Researcher: The target is a lipo-like protein from Cyanophyceae, possibly a single domain of it, with this sequence: MNSASATVTGTVSYLQRIAMPPDATLEVRLLDVSRQDAPAEVLASETISFGGRQVPIPFALTYNPDKIQENHTYTVDARILVDGKLRFISDTVNQVITRDNPTTIEIIVKPVK

The starting binder is a nanobody: QVQLVESGGGSAQPGGSLRLSCAVSGSDTEIREVGWFRQAPGKQRELVARIRVATGSINYADSVKGRFTISRDNGWNTVYLQSNSLKPEDSAVYYCNVISLNVEYWEFRAYWGQGTQVTVSS

Structure prediction before any mutation:
């Protein structure tokens, strides 16, 4: 039995003029952040090596649209790791899917302190 | 751990005003978004207003635009909802909501208050 699927797509960038080594990784997740006092549920995730590319890096997160609850808040977050060490992270809630939010987005990540 | 306590609910006549407050405490994690939701009997909880902490950008539900104003103090210890030109359709339990991120564990959490009742006479 085939299940339905849909995607959230977009790009991840940062504003600093910093080149990433090829083995830097971008991690992107689609989350449901609606449950009281519990960790957000991960609906989809993708890990992408830079591989010689530089920002903007495209991503695609596949999810089951039948599991979307219209009164829930869904977000995409992202982080960049170099040598396993966190270097950049998204600093806002990038809402998608519900409440007229898009399914194609551009995410700007910020350096960690 | 974030704790939220709403206040300022009550009864109003149509055209009246109420100011809701949400005390925010216990934030060992980074607050990313604050907002107000409401739930009327027999309906699902709906967004009323939110502020994205990083940018300060604000969004309102279409049903309250021009009538409600979300705000906060400088330290994000209190979030407010100034609710003007109230209508019977605004009657609901109003909930404060915070979305936080623990950067060390890469963990988002949503926190909700217990709610405060707003009743606008018909």

Where does it sit?

Modeller: Across several target strands and their neighboring loops. The binder's CDR3 follows the target loop from V33 to A40 and reaches strand residues including R29, D77 and I89. CDR1 and CDR2 meet target D91, V93 and Q95, while the framework touches target S34, Q36, N71 and R99. Numbering is sequential along each chain, with no antibody scheme. All structures and outcomes here are computed predictions, not experimental measurements.

Researcher: Is binding preserved, improved or reduced following E33G, L101T and W106E in the binder?

Modeller: Greatly reduced, in the prediction, and the mutant has no reliable placement. Originally, binder E33 hydrogen-bonds to target Q95, L101 grazes target I89 and S90, and W106 spreads across the strands, hydrogen-bonding to target R29 and D77. Losing that broad ring may matter most, but the substitutions aren't separated.

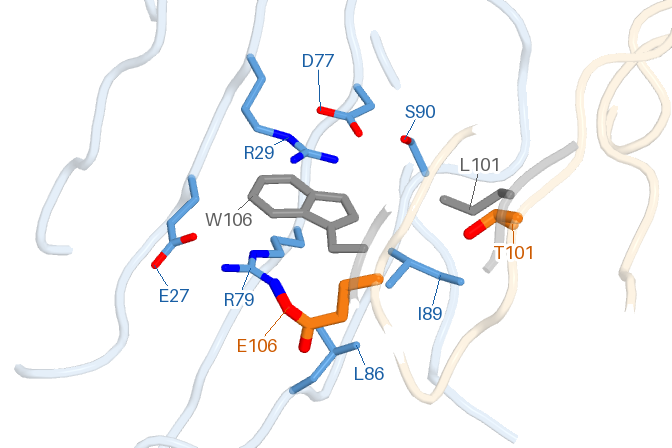
W106E and L101T, with old side chains in gray, new ones in orange, and target residues including R29, D77 and I89 in blue. Dashes in these pictures mark polar contacts in a single prediction; the text counts only contacts that most of the models share.

Researcher: Is R52E a gain or a loss for binding?

Modeller: A predicted gain. In CDR2, R52 only brushes target T92 and V93, whereas glutamate rests against T92 and hydrogen-bonds to the V93 backbone. A carboxylate can accept a bond from a backbone amide, which arginine's side chain cannot, and that may be its advantage. This becomes the best design so far.

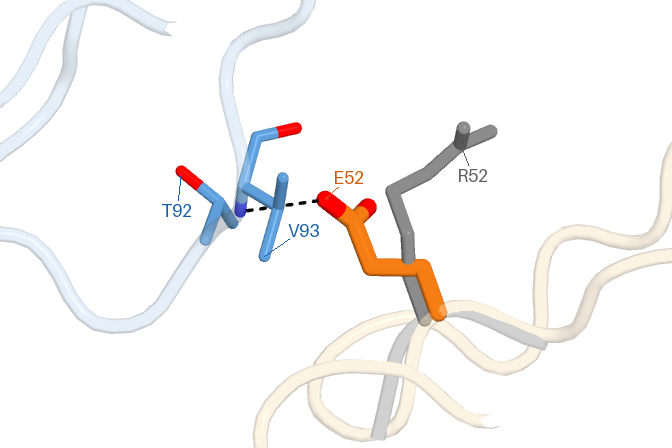
R52E beside target T92 and V93.

Researcher: Evaluate E107V, R109E and A110M on that design: better binder, worse or equivalent?

Modeller: A far worse binder by prediction, with no dependable pose. Beforehand, this CDR3 stretch follows the target loop: binder E107 touches target P39, and both R109 and A110 hydrogen-bond to the backbone of target D37. Added bulk or negative charge near D37 could disrupt that fit.

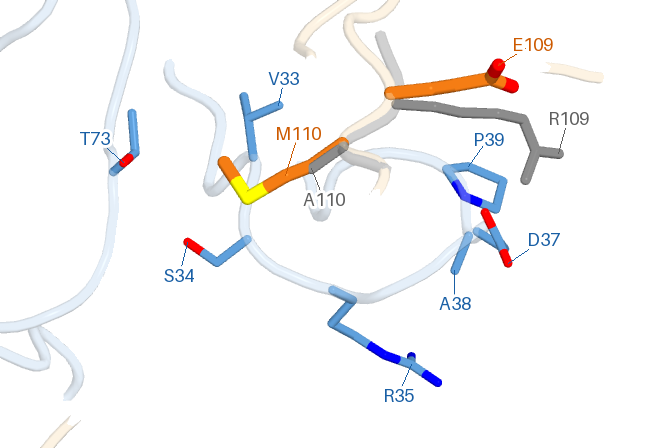
A110M and R109E laid onto the earlier pose, near target S34, D37 and P39.

Researcher: Does V103L preserve, improve or reduce binding?

Modeller: It reduces predicted binding. Both valine and leucine at this CDR3 position lie against target I89, so the contacts don't explain the drop.

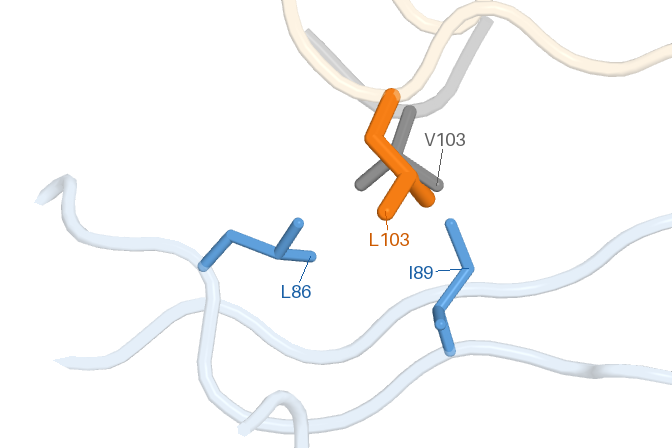
V103L beside target L86 and I89.

Researcher: Are E33N, E107I and Y111K together a gain or a loss?

Modeller: A large computed loss. In the best design so far, binder E33 skims target V93, E107 meets target P39, and Y111 leans on target D37. The mutant can't be placed with confidence, leaving no new contacts to interpret and no single substitution to blame.

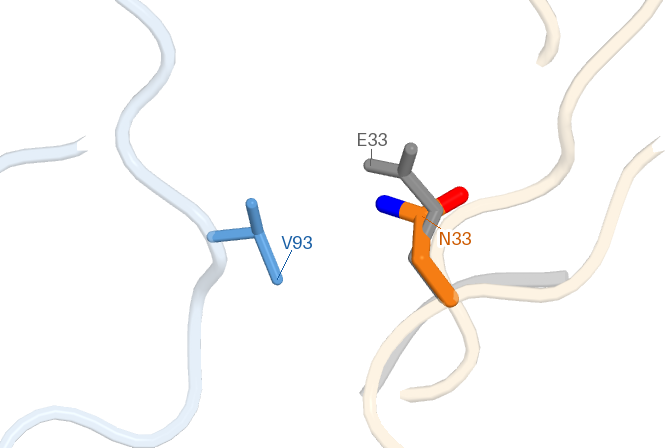
E33N superimposed on the earlier pose, beside target V93.

Researcher: Evaluate R32I: better, worse or equivalent?

Modeller: A worse binder, as modelled. Isoleucine keeps this CDR1 position's contacts with target D91 and V93. However, binder E52 loses its hydrogen bond to the V93 backbone, and binder A54 leaves D91. The cost therefore seems indirect, falling on how CDR2 sits.

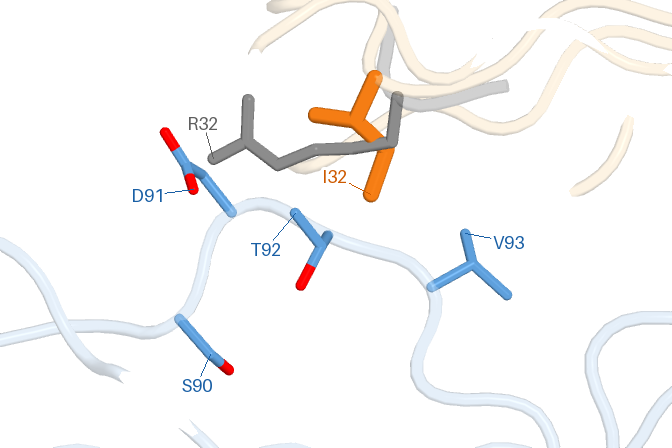
R32I with target S90, D91, T92 and V93.

Researcher: Is binding preserved, improved or reduced with E52N, S57T and A110G?

Modeller: Reduced, the prediction says. Binder N52 still bonds to the target V93 backbone but gives up T92. Position 57 has no stable contact either way, and G110 retains the backbone bond to target D37. Elsewhere, contacts rearrange around target D91 and T92, and binder W106 loses its contact with target E27 and its bond to R29. The cause can't be assigned to one substitution.

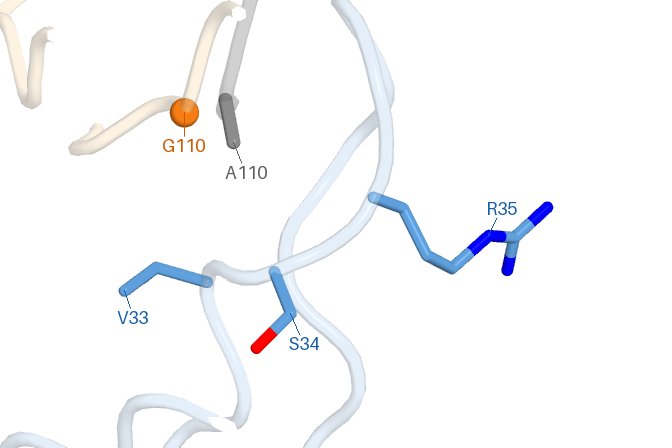
A110G beside target V33, S34 and R35.

Researcher: Is the mutant with T55I, F108P and R109N a gain or a loss?

Modeller: A heavy predicted loss, with no trustworthy complex. Binder T55 scarcely reaches target T92, but F108 lies against target L31 and D77 and pairs backbones with A40, while R109 holds target D37 through P39. Proline lacks an amide hydrogen and constrains the chain, so it could spoil that pairing, though it isn't tested alone.

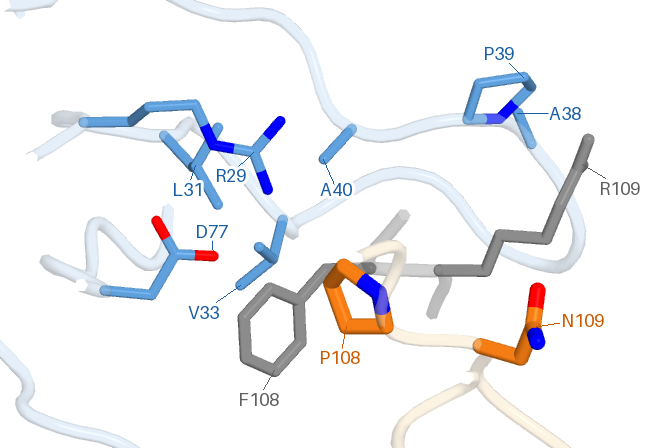
F108P and R109N near target L31, P39, A40 and D77.

Researcher: Evaluate E107K: better binder, worse or equivalent?

Modeller: A worse binder is expected. Binder E107 rests on target P39, while lysine finds no lasting partner. The lost contact or the reversed charge could be responsible.

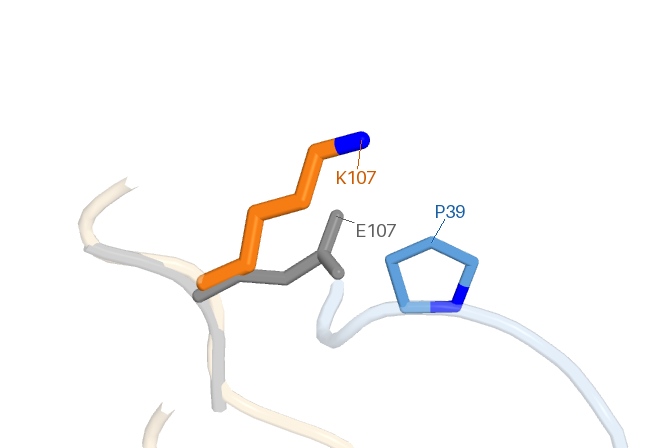
E107K beside target P39.

Researcher: Do R32S, F108Y and R109S preserve, improve or reduce binding?

Modeller: They sharply reduce modelled binding. Binder Y108 keeps the phenylalanine's contacts, but S32 hardly reaches target D91 and V93. S109 loses the bond to target D37 and only skims A38 and P39, and binder A54 also leaves target D91. The serines may be too short, although a cost from tyrosine can't be excluded.

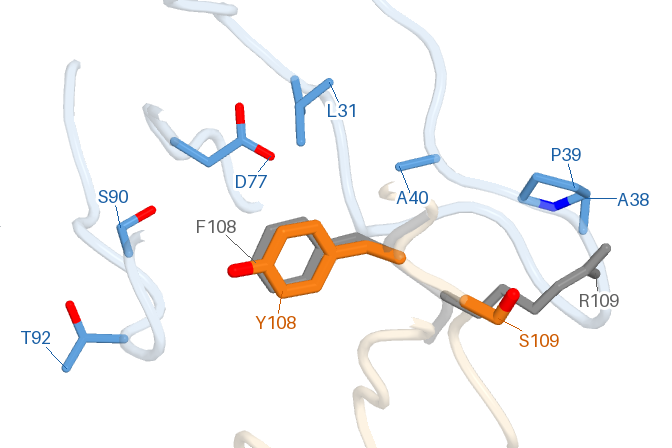
F108Y and R109S near target L31, A38, P39 and D77.

Researcher: Is W106M a gain or a loss, in your view?

Modeller: A large predicted loss. The binder's tryptophan covers target E27, R29 and D77 through R79, with hydrogen bonds to R29 and D77. Methionine instead meets target L86, I89 and V112 and makes a backbone hydrogen bond to R79. Binder R32 and F108 gain contacts around target D91, while E52 and A54 lose theirs. This suggests that the whole binder shifts without the flat ring to seat it.

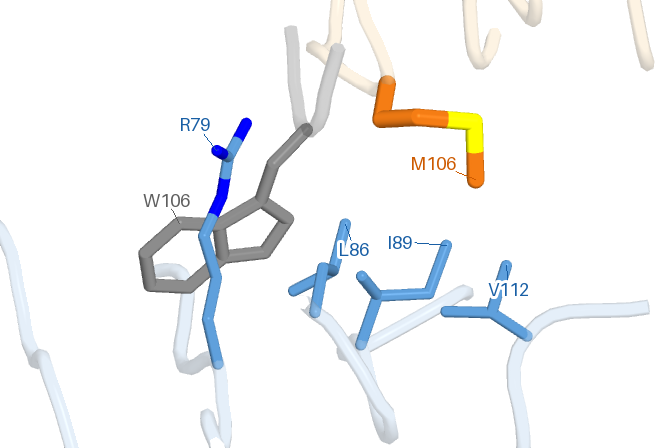
W106M with the old binder laid onto the new pose, near target R79, L86, I89 and V112.

Researcher: Evaluate I99F: better, worse or equivalent?

Modeller: A worse binder in the prediction. At the start of CDR3, I99 touches target V93, whereas phenylalanine meets target V33 and T73. The new contacts apparently don't make up for fitting a larger, rigid ring here.

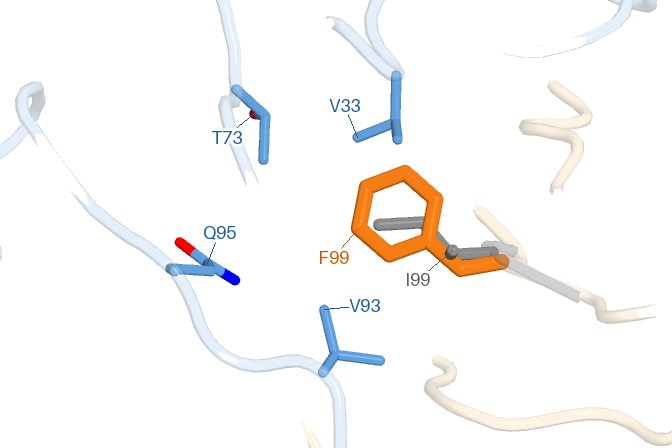
I99F among target V33, T73, V93 and Q95.

Researcher: Is binding preserved, improved or reduced following E33M?

Modeller: Improved, as computed. In CDR1, glutamate only grazes target V93, while methionine settles against both V93 and Q95. A flexible, nonpolar chain probably suits this patch better than a charge that must shed water. Binder R50 also gains hydrogen bonds to target T73 and Q95, although it nears the like-charged target R99, and binder I99 leaves V93. E33M joins R52E in the best design so far.

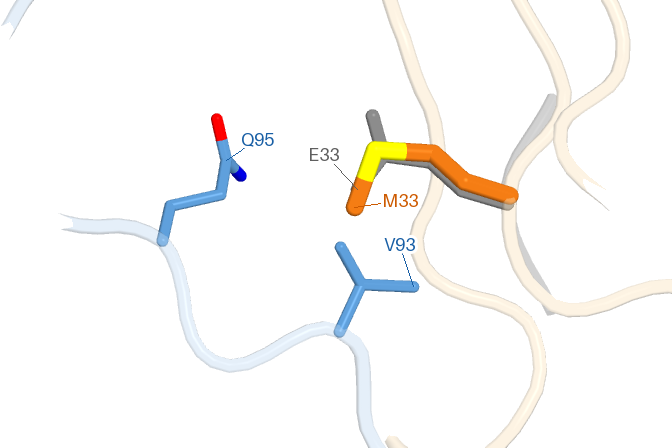
E33M beside target V93 and Q95.

Researcher: Is A110K a gain or a loss?

Modeller: A severe predicted loss. Binder A110 tucks against target S34 and pairs backbones with D37, but with lysine no convincing pose emerges. A backbone this close to the target loop probably leaves little room for a long side chain.

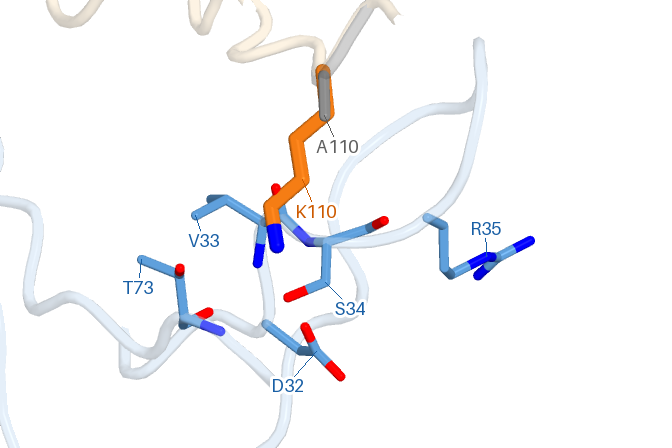
A110K overlaid on the earlier pose, near target V33, S34, R35 and T73.

Researcher: Evaluate Y111W: better binder, worse or equivalent?

Modeller: About equivalent in predicted binding. Binder Y111 now only brushes target D37, and tryptophan makes no persistent contact, so little seems to be at stake. The tyrosine stays.

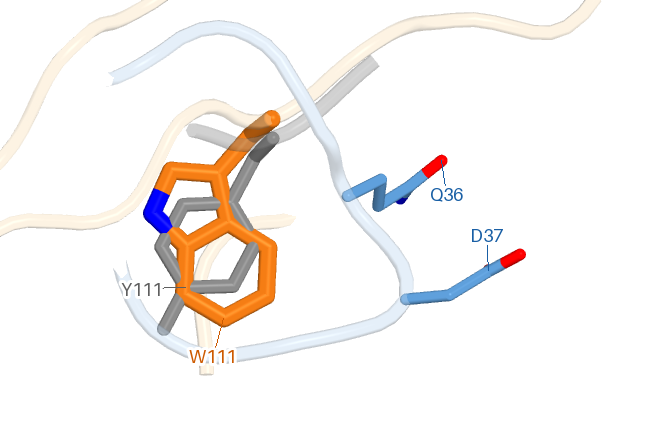
Y111W near target Q36 and D37.

Researcher: With M33 in the binder, does I99F preserve, improve or reduce binding?

Modeller: It greatly reduces computed binding. Isoleucine here touches target V33, and phenylalanine adds T73. Binder V103 gains contact with target I89, but F108 parts from target D77 and A110 from target S34. The ring plausibly pushes other parts of CDR3 out of place.

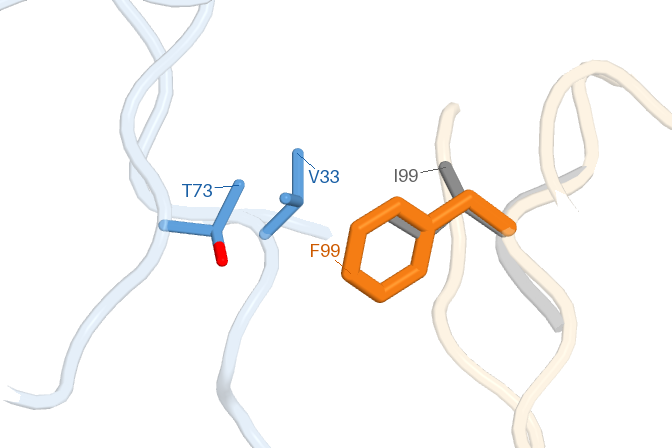
I99F beside target V33 and T73.

Researcher: Are R32K, Y105R and F108R a gain or a loss?

Modeller: A predicted gain. Binder R108 keeps the phenylalanine's contacts with target L31, V33 and D77 and its backbone bond to A40, then adds a salt bridge to D77 and a hydrogen bond to the T92 backbone. Binder K32 touches target D91 and V93 more lightly than arginine does, and position 105 has no regular partner before or after. Binder I99, V103 and A110 gain nonpolar contacts, while W106 loses its hydrogen bond to target D77. R108 is the likeliest contributor, with a hydrocarbon stem for the greasy residues and a charged tip for the acid, but no mutant isolates it. All three substitutions carry forward.

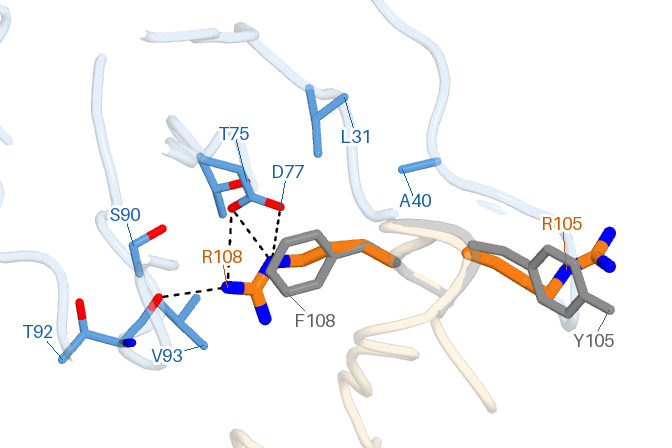
F108R and Y105R with target L31, A40, D77 and T92.

Researcher: Evaluate A110T: better, worse or equivalent?

Modeller: A worse binder, as modelled. Threonine keeps the backbone bond to target D37 but trades alanine's snug fit against V33 and S34 for a hydrogen bond to the V33 backbone. Binder I99 loses target V33 and V93, and framework W112 loses its bond to target S34. Even modest extra bulk seems to disturb the neighbors, so alanine stays.

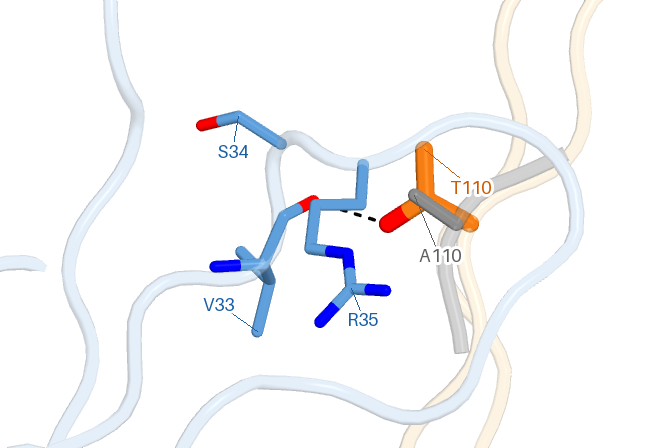
A110T beside target V33, S34 and R35.

Researcher: Which design is best overall?

Modeller: The one carrying R32K, E33M, R52E, Y105R and F108R. It is predicted to bind far better than the starting nanobody, and its interface is modelled with confidence. Its sequence is: QVQLVESGGGSAQPGGSLRLSCAVSGSDTEIKMVGWFRQAPGKQRELVARIEVATGSINYADSVKGRFTISRDNGWNTVYLQSNSLKPEDSAVYYCNVISLNVERWERRAYWGQGTQVTVSS

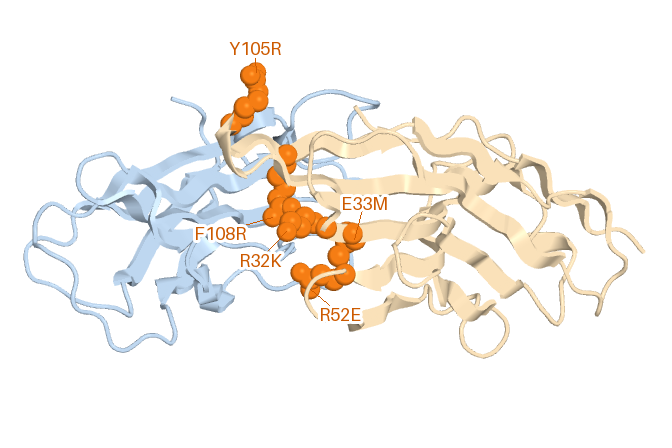
The whole final complex, with the target pale blue, the binder pale orange and side chains that differ from the start as orange spheres.

Researcher: What does this target want from a binder?

Modeller: The predictions favor a CDR3 that spans the strands and hugs the adjacent loop. That means tryptophan at binder 106, over target R29, D77 and R79, and backbone bonds from binder 108 and 110 to target A40 and D37. Arginine at 108 appears well matched to target D77, though the evidence comes from a combined mutant. Binder E107 and R109 line the loop around target P39, alanine fits at 110, and isoleucine at 99 and valine at 103 do better than the larger replacements tried.

Around target T92, V93 and Q95, they favor methionine at binder 33 for close packing and glutamate at 52 for a hydrogen bond to the target's backbone.

They disfavor enlarging binder 99 or 110, exchanging the ring at 106 for a flexible chain, putting lysine at 107, or putting isoleucine at 32. Every mutant that replaces R109 also fares badly, though always alongside other substitutions. A new local contact seems worthwhile only when the rest of the interface stays largely in place.